# Designing a minibinder against a ModE family transcriptional regulator

The target is a ModE family transcriptional regulator from Burkholderiales.

Target sequence: MPSQAIDPHVRFRMRIHHDGSIAIGPGKVALLEAVRERGSISAAARHLNMSYRRAWMLIDELNRSLEMPATHAEMGGQRGGGCVLTPVGESIVALYRGIEETAYAACTAQIHALDKLLKR

Starting binder, 63 residues: MRTFVKIFVKDNVLIIEIYIVSDDKSTVIVFEFQVPRPGGKPLTDRDINPDVVRTVKELLKLP

All structures here are computed, and whether a substitution strengthens or weakens binding is a prediction that no experiment has checked.

## F33W/V56I

What happens with F33W in the binder's third strand and V56I in its first helix?

Result: The pair is predicted to be helpful, and this mutant becomes the parent. F33 lies against the target's F12, A103, C107 and I111; W33 trades A103 for V10. Position 56 touches target L114 either way. The broader indole may cover this hydrophobic patch better, but this mutant alone cannot apportion the credit.

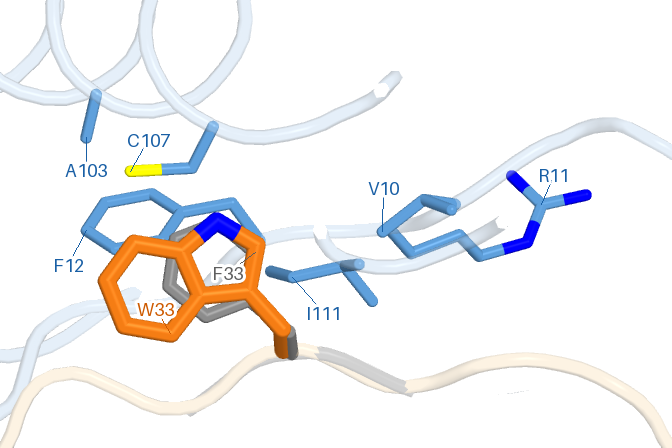
F33W near target V10, F12, A103, C107 and I111, with the old side chain gray, the new one orange and target residues blue. The close-ups each come from a single predicted structure, whose polar contacts are dashed; the text goes by what most predictions agree on, which may be fewer bonds.

## S26T/Q34E

How does the parent respond to S26T, just before the third strand, with Q34E within it?

Result: The prediction is that they are very harmful. In the parent, S26 hydrogen-bonds to target H18 and D19, and Q34 pairs its backbone with target R11. The mutant cannot be placed reliably on the target, so either substitution could be responsible.

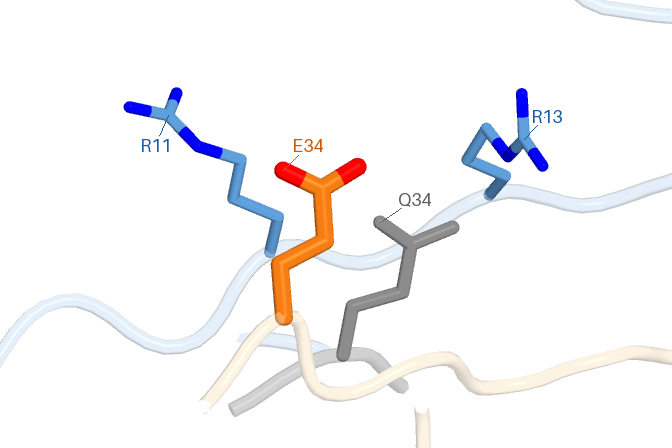
Q34E beside target R11 and R13, with the mutant laid onto the parent's pose.

## Q34E

What does Q34E do alone?

Result: It is predicted to be harmful, though less so than the pair. E34 keeps the backbone bond to target R11 and adds a salt bridge to target R13. That looks attractive, and the contacts do not explain the decline.

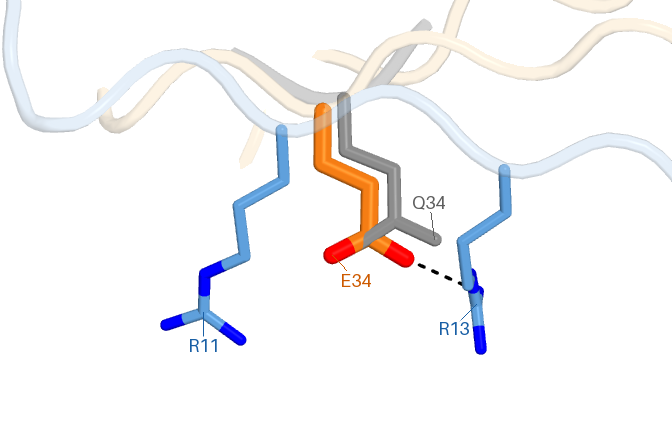
Q34E with target R11 and R13.

## E32Q

What if E32Q removes a negative charge from the third strand?

Result: This is predicted to be harmless, with no clear gain, and the parent stays. E32 forms salt bridges with target R13 and R15. Q32 gives these up but rests against R13 and keeps its backbone bond there, suggesting that the charge is dispensable.

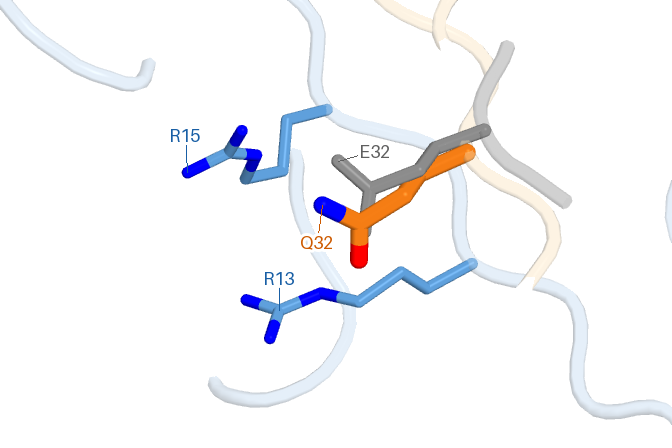
E32Q with target R13 and R15.

## I29M/E32D

How do I29M and E32D, both in the third strand, fare together?

Result: They are predicted to be severely harmful. The parent's I29 nestles against target M14 and I16, while E32 reaches target R13 and R15; the mutant has no dependable docked structure. Methionine and aspartate both favor strands less than isoleucine does, and aspartate has less reach than glutamate, but neither substitution can be singled out.

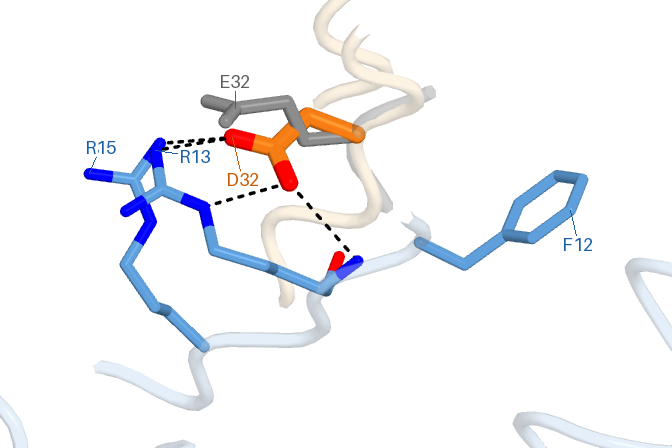
E32D near target F12, R13 and R15.

## I16Y

What comes of I16Y in the binder's second strand?

Result: A very harmful effect is predicted. Binder I16 touches target I111, whereas Y16 meets L114 instead. Binder F31 gains target A103, but binder L14 and R37 lose close contact with target D115, and binder L59 leaves target Q110. The bulky ring probably shifts how the binder sits against the target's helix.

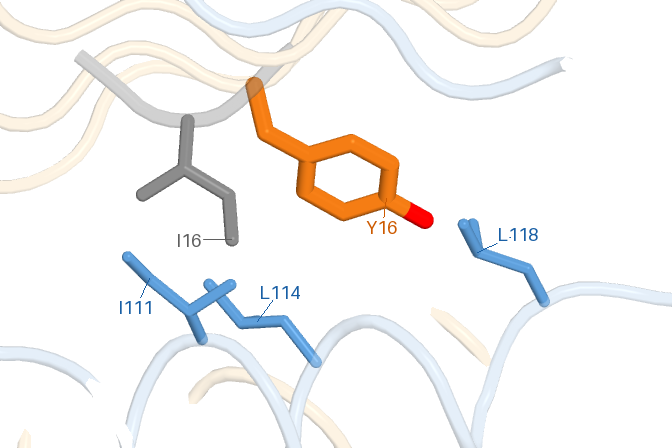
I16Y among target I111, L114 and L118.

## R37Q/L43F

What about R37Q and L43F, in the loop after the third strand?

Result: This combination is expected to be highly harmful. R37 forms a salt bridge with target D115 and a hydrogen bond to the backbone of target K119. Q37 keeps only a contact with target R120, which F43 grazes much as L43 grazed K119. Binder L14 also loses D115. Losing the arginine's bonds is a plausible cause, though L43F may contribute.

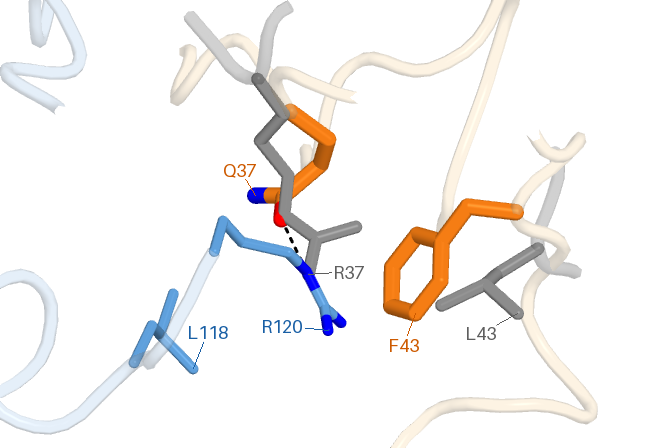
R37Q/L43F near target L118 and R120, with the parent laid onto the mutant's pose.

## L14A/I29L

How does the binder take L14A in the second strand with I29L in the third?

Result: The two are predicted to be strongly harmful, leaving the binding mode uncertain. In the parent, L14 touches target D115 and L118, and I29 touches target M14 and I16. Alanine removes much of one nonpolar side chain and leucine reshapes the other; either could loosen the fit.

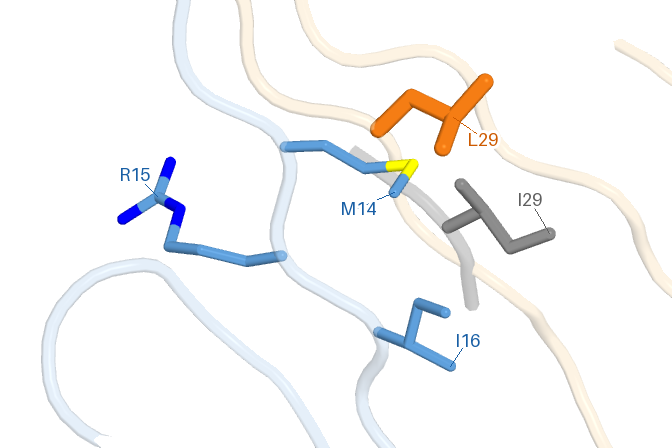
I29L near target M14, R15 and I16, with the mutant laid onto the parent's pose.

## V30A

What does V30A do in the middle of the third strand?

Result: It is predicted to be very harmful, and no trustworthy complex emerges. V30 pairs with target R15 through the backbone, which alanine could also do. Valine's branched side chain favors an extended strand, however, so it may help hold that backbone in position.

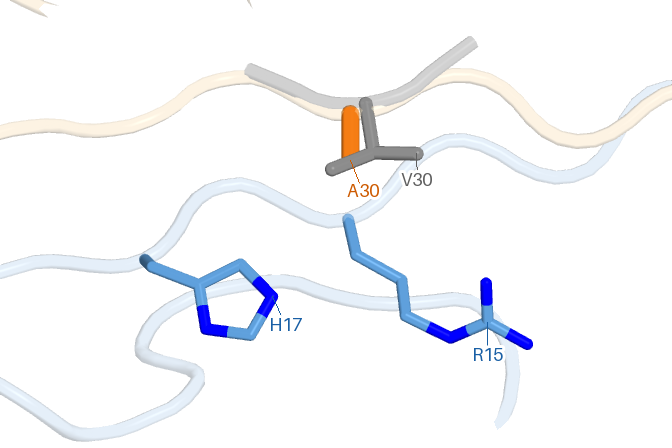
V30A with target R15 and H17.

## I56V

What if I56V restores the starting residue in the helix?

Result: The reversal is predicted to be harmless, and the parent keeps I56. Both residues touch target L114. Since the extra carbon matters so little, the first mutant's gain most likely comes from W33.

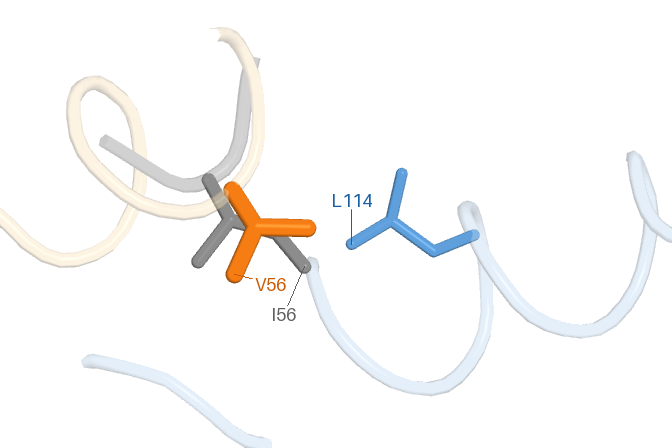
I56V beside target L114.

## L14I/F31L

What follows from L14I in the second strand and F31L in the third?

Result: Together they are predicted to be harmful. I14 retains target L118 but loses D115, and binder R37 also loses close contact with D115. L31 touches target F12 and M14, as F31 does. The visible losses lie around position 14, though F31L is not cleared by that.

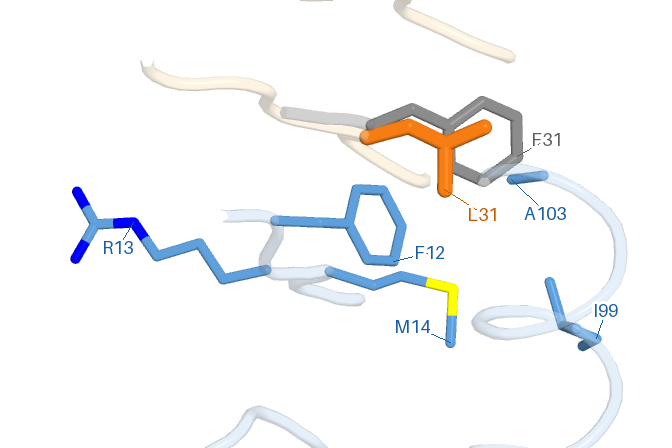
F31L near target F12, M14, I99 and A103.

## V30Y/R37F

How do two aromatic substitutions, V30Y in the strand and R37F in the loop, turn out?

Result: The computed effect is severely harmful. Y30 keeps the backbone bond to target R15 and leans on that residue. F37 lies against target D115, L118, K119 and R120 but cannot make arginine's salt bridge or hydrogen bond. Binder S26, I29 and E32 also lose interactions with target H18, I16 and R15, respectively. The added ring contacts apparently fail to compensate.

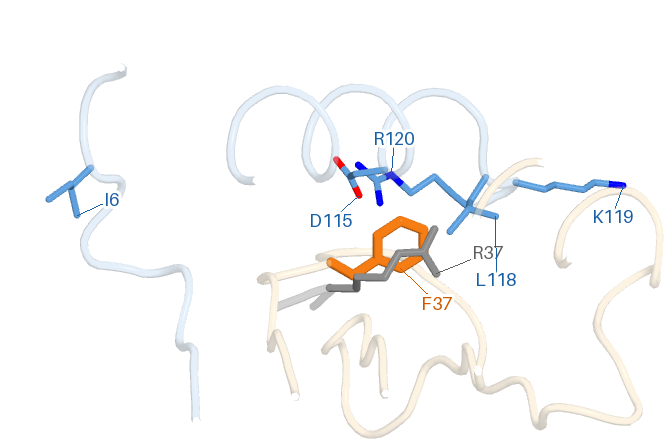
R37F near target D115, L118, K119 and R120.

## E17D

What does shortening a second-strand side chain with E17D do?

Result: E17D is predicted to be harmless and is not carried forward. Binder E17 only brushes target R15, and D17 has no consistent partner on the target. So marginal a contact probably contributes little.

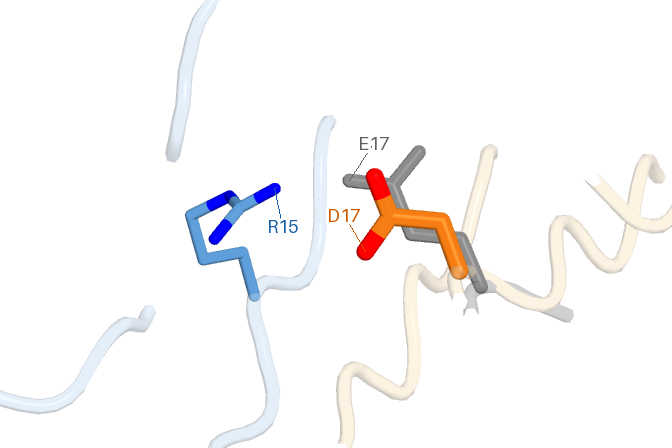
E17D near target R15.

## E32W/R37H

What happens when E32W and R37H replace charged residues in the strand and loop?

Result: This mutant's substitutions are predicted to be very harmful, and its placement is unreliable. The parent's salt bridges from E32 to target R13 and R15, and from R37 to target D115, are unavailable to tryptophan and a mostly neutral histidine. Since E32Q is tolerated, suspicion falls on tryptophan's bulk or the missing arginine.

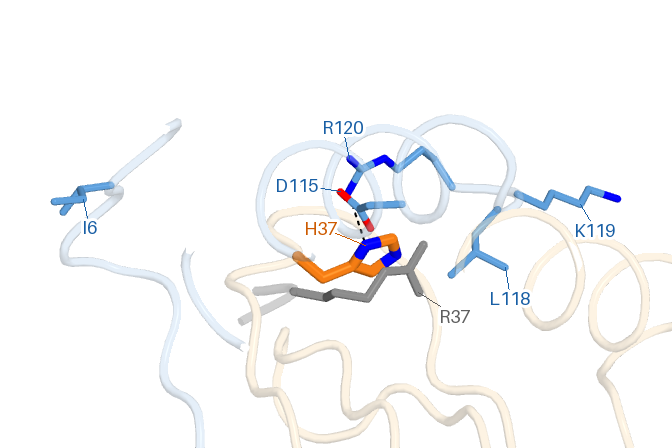
R37H near target D115, L118, K119 and R120.

## Q34E/P42F

How does Q34E fare alongside P42F in the loop?

Result: The pair is predicted to be helpful and gives the new parent. P42 has no lasting target contact, whereas F42 lies across target H9, V10 and R11. E34 forms salt bridges with target R11 and R13. Binder L43 gains a backbone hydrogen bond to R11, and binder D45 gains salt bridges to R13 and R15, while binder I56 and L59 leave the target's helix and R37 loosens from D115. Because Q34E alone is unfavorable, F42 is the likelier driver, perhaps by drawing the loop onto the target's strand.

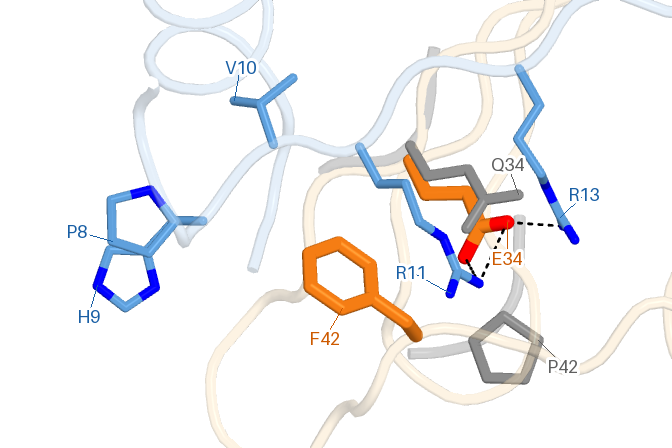
Q34E/P42F with target H9, V10, R11 and R13.

## F31M

What does F31M do in the third strand of this parent?

Result: The substitution is predicted to be helpful, so M31 is carried forward. F31 touches target F12, M14 and I99; M31 keeps F12 and M14 but loses I99. Flexible methionine may settle more comfortably here, although the contacts alone do not account for the gain.

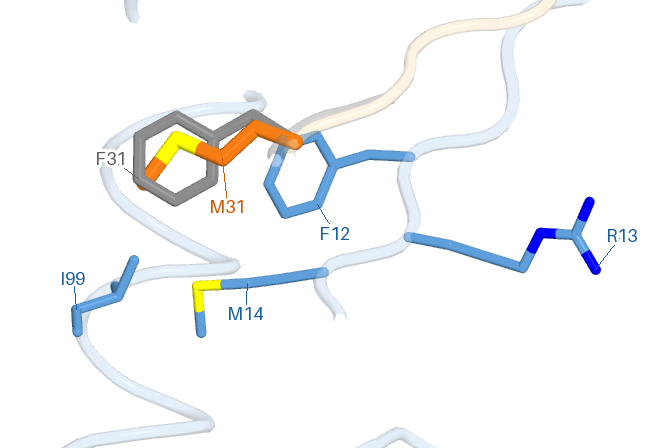
F31M among target F12, M14 and I99.

## S26T

What is the effect of S26T by itself?

Result: It is predicted to be extremely harmful. S26 bonds to target H18 and D19 at the entrance to the paired strand, and with T26 no convincing complex is found. Threonine's branching may disfavor the local backbone shape. This substitution could also explain the severity of S26T/Q34E.

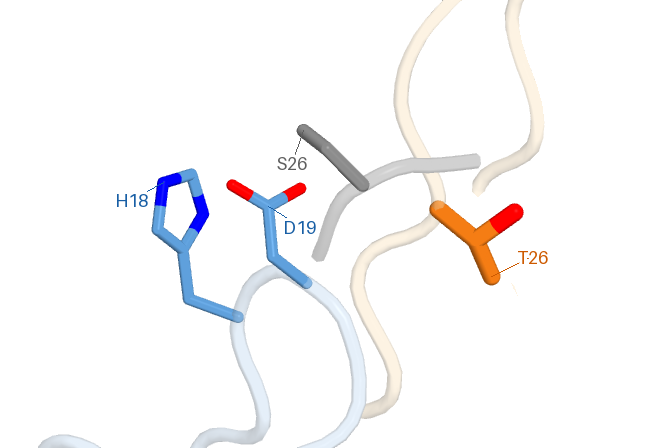
S26T beside target H18 and D19.

## W33A

What if W33A trims the third strand's tryptophan to a methyl group?

Result: A harmful effect is predicted. In this parent, W33 touches target F12, A103, C107 and I111; A33 reaches only F12. New contacts from binder V35 to target V10 and binder R46 to target R15 apparently cannot make up for the uncovered hydrophobic patch.

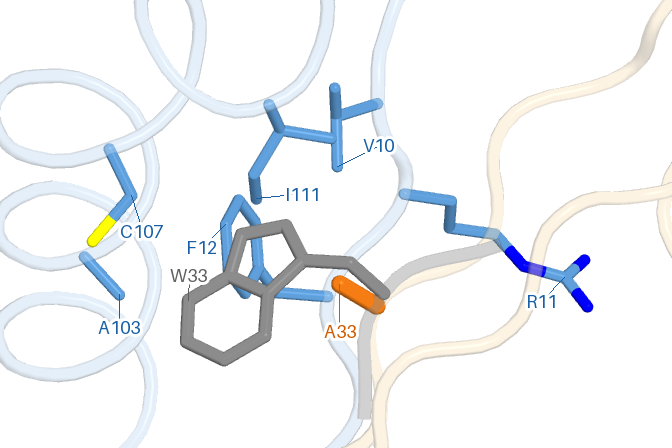
W33A near target F12, A103, C107 and I111.

## E34Q

What happens when E34Q restores glutamine in the third strand?

Result: This is predicted to be helpful, and the mutant replaces the parent. Q34 keeps the backbone bond to target R11 but gives up the salt bridges to R11 and R13, and binder E32 loses its bridge to R13. Glutamine thus outperforms glutamate in both backgrounds, supporting F42 as the source of the earlier gain. Crowding of negative charge near binder E32 is one possible reason.

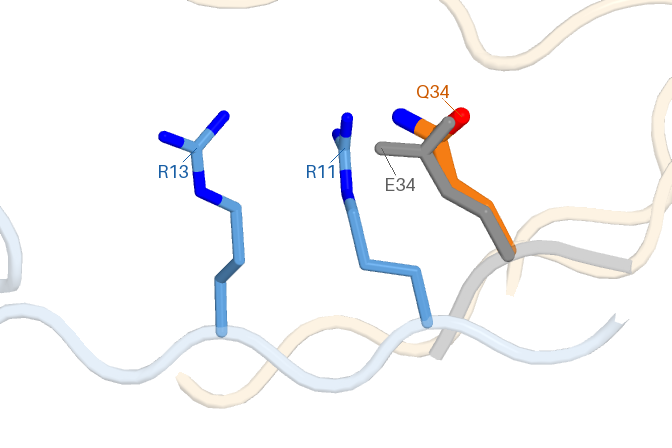
E34Q with target R11 and R13.

## What this target wants from a binder

The best design is that last mutant, carrying F31M/F33W/P42F/V56I. Its predicted binding is far better than the starting binder's, and its interface is modelled with confidence.

Final sequence: MRTFVKIFVKDNVLIIEIYIVSDDKSTVIVMEWQVPRPGGKFLTDRDINPDVVRTIKELLKLP

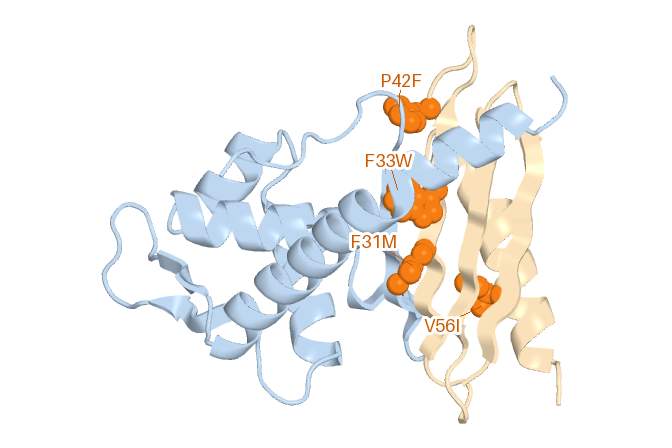
The final complex, with the target pale blue, the binder pale orange and side chains that differ from the start as orange spheres.

The predictions favor a binder that extends the target's sheet, with binder V28, V30, E32 and Q34 pairing through their backbones with target H17, R15, R13 and R11. They favor serine at 26, valine at 30 and neutral glutamine at 34, while position 32 accepts glutamate or glutamine.

Nonpolar side chains complete the fit: binder I29 and flexible M31 against target F12, M14 and I16; a large W33 between the target's strand and helix; and binder L14 and compact I16 against target L118 and I111. In the loop, aromatic F42 covers target H9 to R11. R37, which bridges to target D115, seems worth keeping, since every mutant replacing it fares much worse, though each also carries another substitution. Binder positions 17 and 56 tolerate the conservative changes tried.

The predictions argue against threonine at 26, tyrosine at 16, alanine at 30 or 33, and glutamate at 34, even though that glutamate forms salt bridges with the target's arginines.